Editing a nanobody against a Micromonospora anti-sigma factor antagonist

The target is an anti-sigma factor antagonist from Micromonospora.

Target sequence: MHTKPGQLLSTSVADLRITLTNIGGHLLRVSVAGEVDFATSDELRAALDAVLADLTGTPVEVDLAEVPFLDSSGVHALLDAYAGAADRDCRLVVANAQPVVRRVLEITGVLALLGLAPAGR

Starting nanobody sequence: QVQLQESGGGLEQPGGSLRLSCATSGVSGIILAIGWYRQAPGKQRELVATFRRGSGAKYADFVEGRFTISRDNAKNTVYLQMNGLRPEDTAVYYCHALIFDAEDGEIRSYWGQGTQVTVSS

The two are predicted to dock like this:
Amino acid sequence: MHTKPGQLLSTSVADLRITLTNIGGHLLRVSVAGEVDFATSDELRAALDAVLADLTGTPVEVDLAEVPFLDSSGVHALLDAYAGAADRDCRLVVANAQPVVRRVLEITGVLALLGLAPAGR
Amino acid sequence: QVQLQESGGGLEQPGGSLRLSCATSGVSGIILAIGWYRQAPGKQRELVATFRRGSGAKYADFVEGRFTISRDNAKNTVYLQMNGLRPEDTAVYYCHALIFDAEDGEIRSYWGQGTQVTVSS
């Protein structure tokens, strides 16, 4: 965050940009931009929950290409979304994670669960 | 242009009650979530209660059944009934909406200006 001297950085402006794109009627892509942490993870949870609630059987891809940072709050948001997708017979995958975020997803076991394809297999 | 206007804050004694209101206007998209966050001095903003499209009302654990979120769709207003108030509930309470705009495919957060709740000992 770039700030002027003397002004508190408002954590209230650490919003995510989330974009929905329907790919040919057979895949819904949820593109996320920004840092996913305690301040923003509820927005991601709400967006994914709403998307899954309105879909039956349509695969959902969470595109993390523009997510430079994701912490444990973000991991929990993705796990909640996975559970919601499973309840609805809806496949949820993550894609395009940057190296730092991919490492977090690998260490926490989310990579295997959410179908972010490991390199080489 | 989306506007969220909170009201109903004030000073109360421990064990007392307040009802917060959030009137919404200018919404042309789909509301994916609408509810309440709070921020006490020196702390991060945190979820209190929200309606999520398709999954209903969700509450933070600290609410412990004391608060109830509700809405009146005819008035485009969301309420937070706060009972059993404690000094630690002292905070600025913000209305928050997460709205999908079908024209550009973006999901955006909107925040009200906040209403102060103070619970004295």

All structures and effects on binding are a prediction model's estimates, presumably reasonable but not measured.

The first design, A33T+S109T, scores far below the starting nanobody. Binder A33 in CDR1 only grazes target A46, while binder S109 in CDR3 hydrogen bonds to target E43. After the edits, the nanobody has no reliable placement on the target. Threonine keeps serine's hydroxyl but branches close to the backbone, which may crowd either site. The starting sequence remains the best design so far.

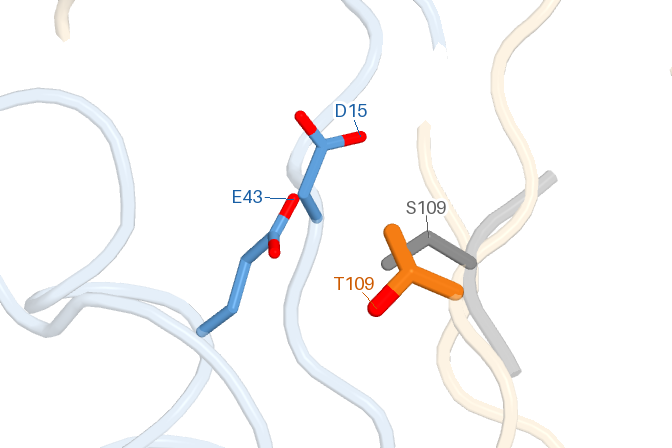
Binder edit S109T beside target D15 and E43, with the old side chain in gray, the new one in orange and target residues in blue. Dashes in these pictures mark polar contacts in a single prediction; the text goes by what most predictions agree on, which may be fewer bonds.

With G105S+S109Q, predicted binding is much weaker. Binder G105 in CDR3 originally makes a main-chain hydrogen bond with target L20, a strand residue, and the variant yields no trustworthy complex. Glutamine may be too long to reproduce the bond from binder S109 to target E43. Both designs that replace S109 fare badly, though each carries a second edit.

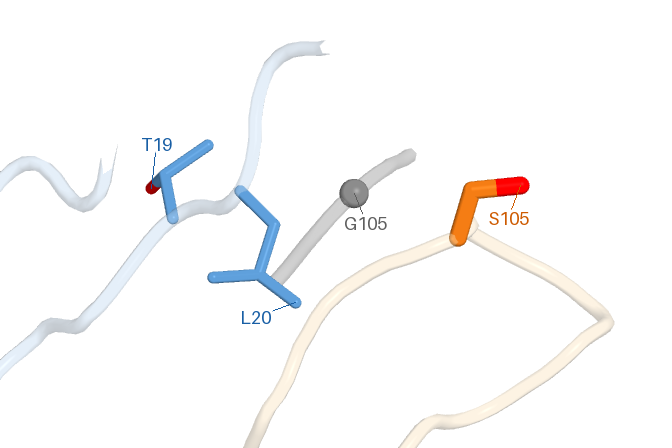
Binder edit G105S near target T19 and L20, with the variant laid onto the earlier design's pose.

E106Q+I107M underperforms by a wide margin in silico. Binder E106 only brushes target R17, I18 and T19. Its neighbor I107 does more, pairing its backbone with target I18 and resting its side chain against target I18 and L20. The variant's binding mode is uncertain. Putting a flexible methionine on this hydrophobic patch is the likelier cause, but the edits are not tested separately.

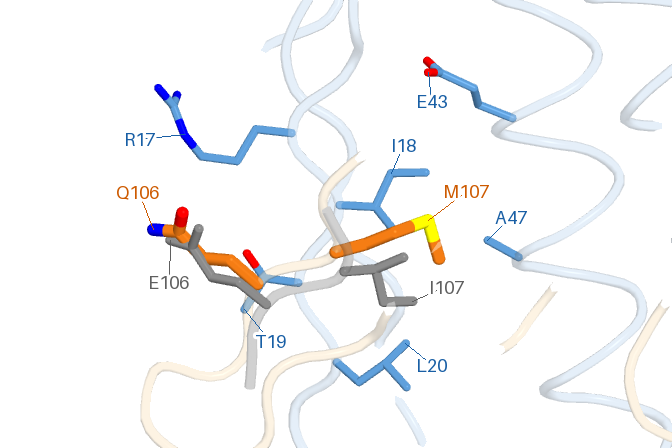
Binder edits E106Q+I107M, overlaid on the earlier pose, with target R17, I18, T19, L20, E43 and A47.

The predicted effect of R53S is negative. Binder R53 in CDR2 lies against target D54, a helix residue, and forms a salt bridge with it. Serine is short and uncharged, and the model cannot place the edited nanobody with confidence. Since this is a single edit, it suggests that a positive charge within reach of target D54 helps hold the complex together.

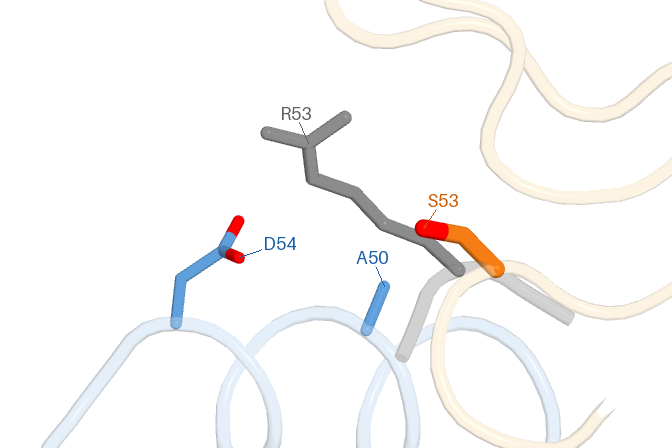
Binder edit R53S with target A50 and D54.

F100M+G105R scores about level with the best design so far and is not carried forward. Binder F100 sits against target L20, whereas M100 hardly reaches it. Binder R105 skims target T19 and L20 without the backbone bond that glycine makes, and binder R53 also stops packing against target D54. The contacts do not explain why these losses cost so little, but glycine is evidently not essential at binder position 105.

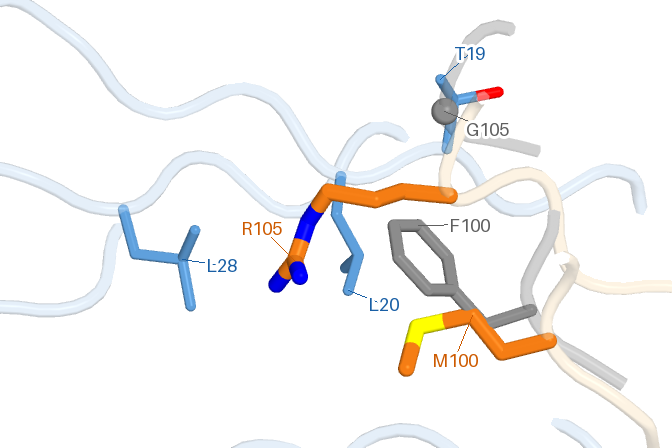
Binder edits F100M+G105R with target T19, L20 and L28.

Predicted binding for R53F+D104G is much weaker. Binder D104 has only a glancing contact with target T19, while binder R53 supplies the salt bridge to target D54, which phenylalanine cannot make. No dependable pose emerges. The drop is larger than with serine at position 53, so the aromatic ring or a more flexible CDR3 may add to the cost of losing the charge.

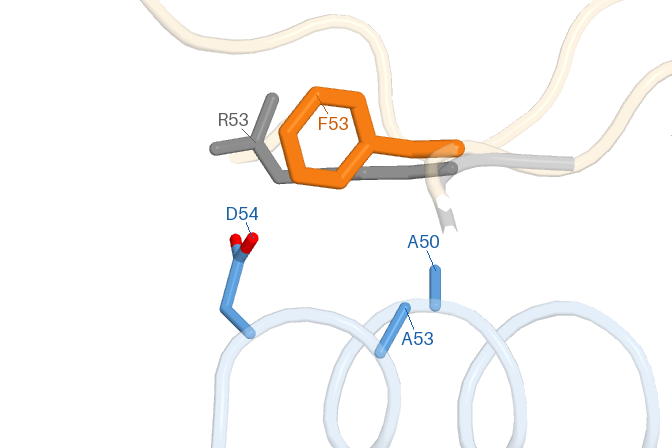
Binder edit R53F next to target A50, A53 and D54.

G105N+I107P scores far below the starting sequence. Both original residues form backbone hydrogen bonds with the target strand, binder G105 with target L20 and binder I107 with target I18. Proline lacks an amide hydrogen and restricts the backbone, so it plausibly disrupts this pairing. The new complex is too uncertain to confirm that or to reveal what the asparagine does.

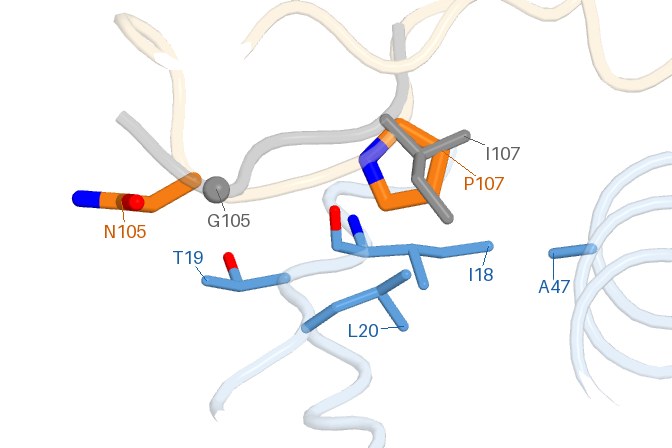
Binder edits G105N+I107P, superimposed on the earlier pose, with target I18, T19, L20 and A47.

The single edit L98Y has a large negative predicted effect. Binder L98 in CDR3 nestles against target A46 and A47, and with tyrosine there the nanobody finds no convincing position. The two alanines offer a nonpolar helix surface that lets the binder come close. A long, rigid ring with a polar tip probably does not fit the space that leucine fills.

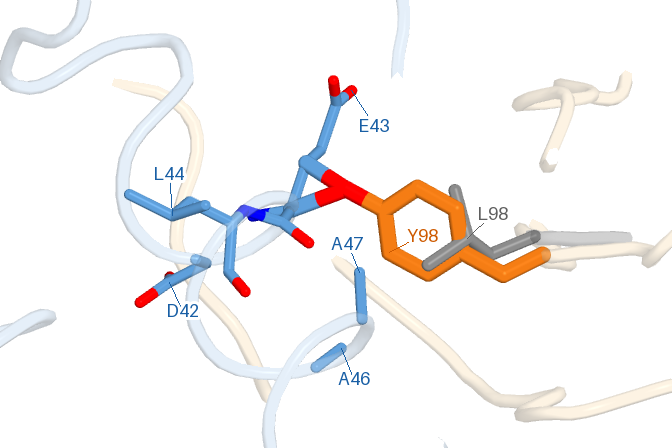
Binder edit L98Y among target D42, E43, L44, A46 and A47.

In silico, L32G+R52Q underperforms heavily. Binder L32 in CDR1 touches target A50, and binder R52 in CDR2 lies along target A46 and D49. The variant's placement is unresolved. Glycine removes one side chain from this helix face and glutamine removes a positive charge near an acidic residue, so either edit could account for the loss.

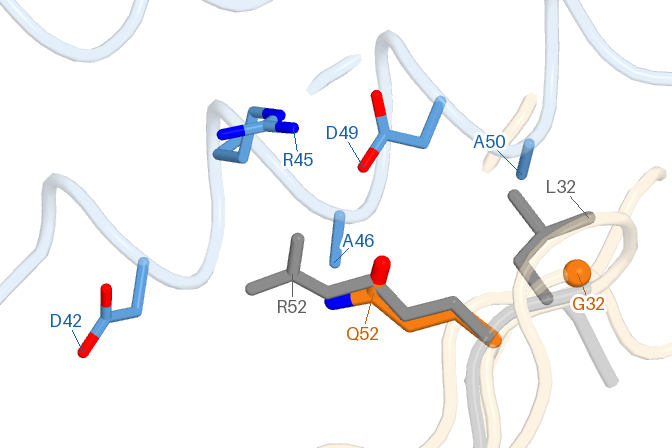
Binder edits L32G+R52Q with target D42, R45, A46, D49 and A50.

I107L makes predicted binding much weaker. Binder I107 provides both a backbone bond to target I18 and hydrophobic contact with target I18 and L20, and the leucine variant has no reliable pose. Leucine has the same size and similar hydrophobicity, but it branches one carbon farther out. This site therefore seems to depend on isoleucine's exact shape, or on its preference for an extended, strand-like backbone. Either reading also fits the methionine and proline designs.

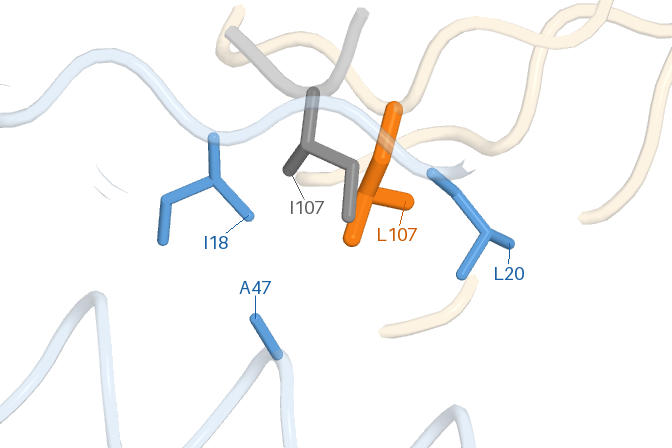
Binder edit I107L beside target I18, L20 and A47.

For R53W+G105Y, the predicted effect is strongly negative. Large aromatic residues replace the binder's partners for target D54 and L20, and the model settles on no clear arrangement. As with serine and phenylalanine, tryptophan at binder position 53 cannot form the salt bridge, which probably contributes. The tyrosine's share is unknown, and the starting sequence is still the best design so far.

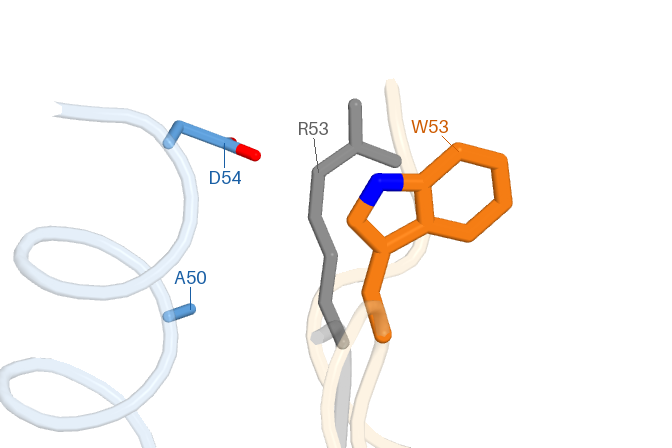
Binder edit R53W near target A50 and D54, with the variant placed on the earlier pose.

I34L+R53K outperforms the starting sequence in silico and becomes the best design so far. Binder K53 keeps the salt bridge to target D54, and its side chain now rests on target A50 instead of D54. Binder position 34 makes no consistent target contact as either isoleucine or leucine. The nanobody also shifts, bringing its framework residue R45 against target V13. The result agrees with a preference for positive charge at binder position 53, but the gain could come from lysine, from an indirect effect of L34, or from both.

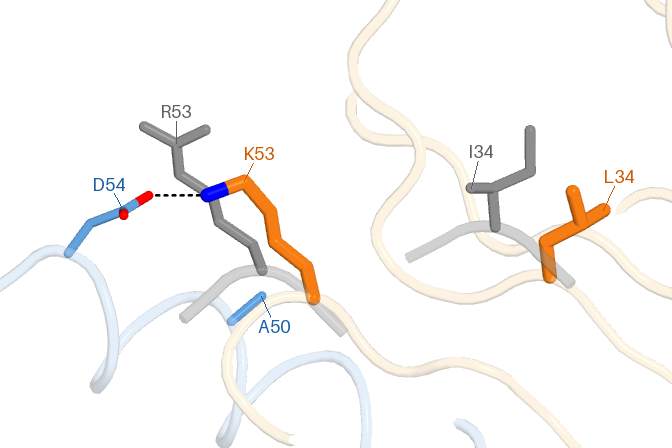
Binder edits I34L+R53K with target A50 and D54.

Added to that design, L32N makes predicted binding much stronger and is carried forward. Binder N32 lies against target A50 just as L32 does, so the contacts do not explain the gain. One possibility is that a compact polar side chain suits a spot near the acidic target residues D49 and D54 better than leucine does, while keeping a contact that glycine's missing side chain could not supply.

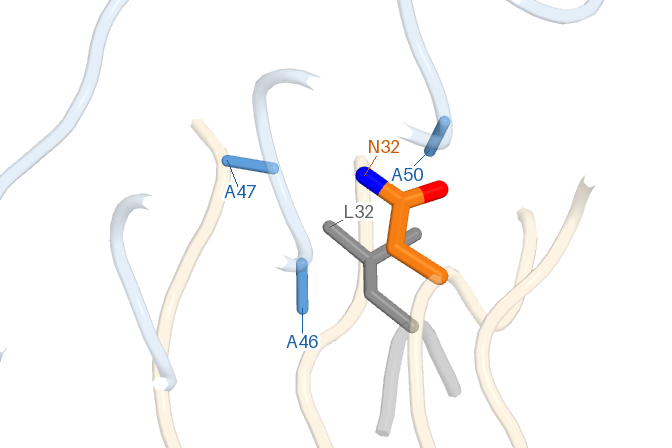
Binder edit L32N near target A46, A47 and A50.

D101N+A102P scores above the best design so far, and both edits are kept. Neither CDR3 position has a lasting contact with the target before or after, so the benefit is presumably indirect. Proline may stiffen the loop in a useful shape, and removing a negative charge may ease the approach to an acidic surface. The two contributions cannot be separated.

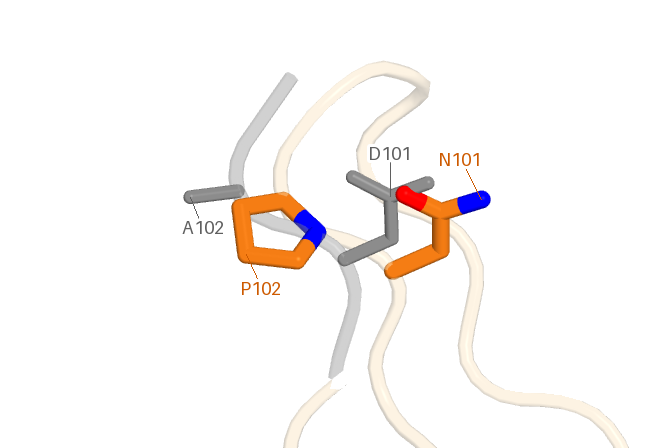
Binder edits D101N+A102P, with no target residue close enough to be drawn.

With G105D+Y110E, predicted binding is essentially unchanged, and the edits are not kept. Binder D105 retains the main-chain hydrogen bond to target L20, and binder position 110 has no stable target contact as either residue. A bond made by the backbone can survive a change of side chain. Since arginine and aspartate at position 105 both appear in neutral designs, the large losses with serine, asparagine and tyrosine there may owe more to their accompanying edits.

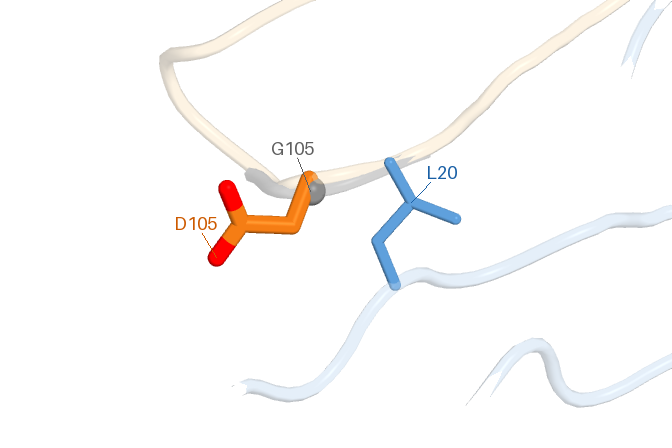
Binder edit G105D beside target L20.

The best design overall is L32N+I34L+R53K+D101N+A102P. It scores far above the starting nanobody, and its interface is predicted with confidence.

Final sequence: QVQLQESGGGLEQPGGSLRLSCATSGVSGIINALGWYRQAPGKQRELVATFRKGSGAKYADFVEGRFTISRDNAKNTVYLQMNGLRPEDTAVYYCHALIFNPEDGEIRSYWGQGTQVTVSS

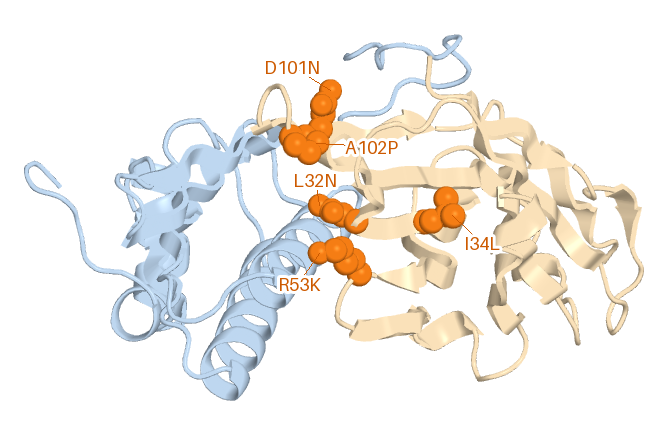
The whole final complex, with the target in pale blue, the binder in pale orange and side chains that differ from the start as orange spheres.

The predictions favor a binder that engages the target's strand and its neighboring helix together. Along the strand, binder G105 and I107 pair their backbones with target L20 and I18, while binder F100 and I107 cover the hydrophobic side chains. Isoleucine is the clear preference at 107, whereas positions 100 and 105 appear more forgiving. On the helix, the alanines suit side chains of modest size: leucine at binder 98 against target A46 and A47, and asparagine at binder 32 against target A50.

Around this center, the predictions favor positive charges and hydrogen bond donors facing the target's acidic residues. In the final model, binder K53 forms a salt bridge with target D54, binder R52 with target D42 and D49 despite lying near target R45, and the binder's own R45 with target D15 and E43. Binder S55, S109 and W111 hydrogen bond to target D49, E43 and D15, respectively. Binder framework residues E46 and L47 add contacts with target F38 and D42, though no edit tests them. Away from the contacts, the binder pair N101 and P102 is worth keeping, as is L34 alongside K53.

The clearest binder edits to avoid are tyrosine at 98, loss of the positive charge at 53, and even a conservative replacement of I107. Replacing binder R52 or S109 also looks unfavorable in the predictions, although that evidence comes only from paired edits.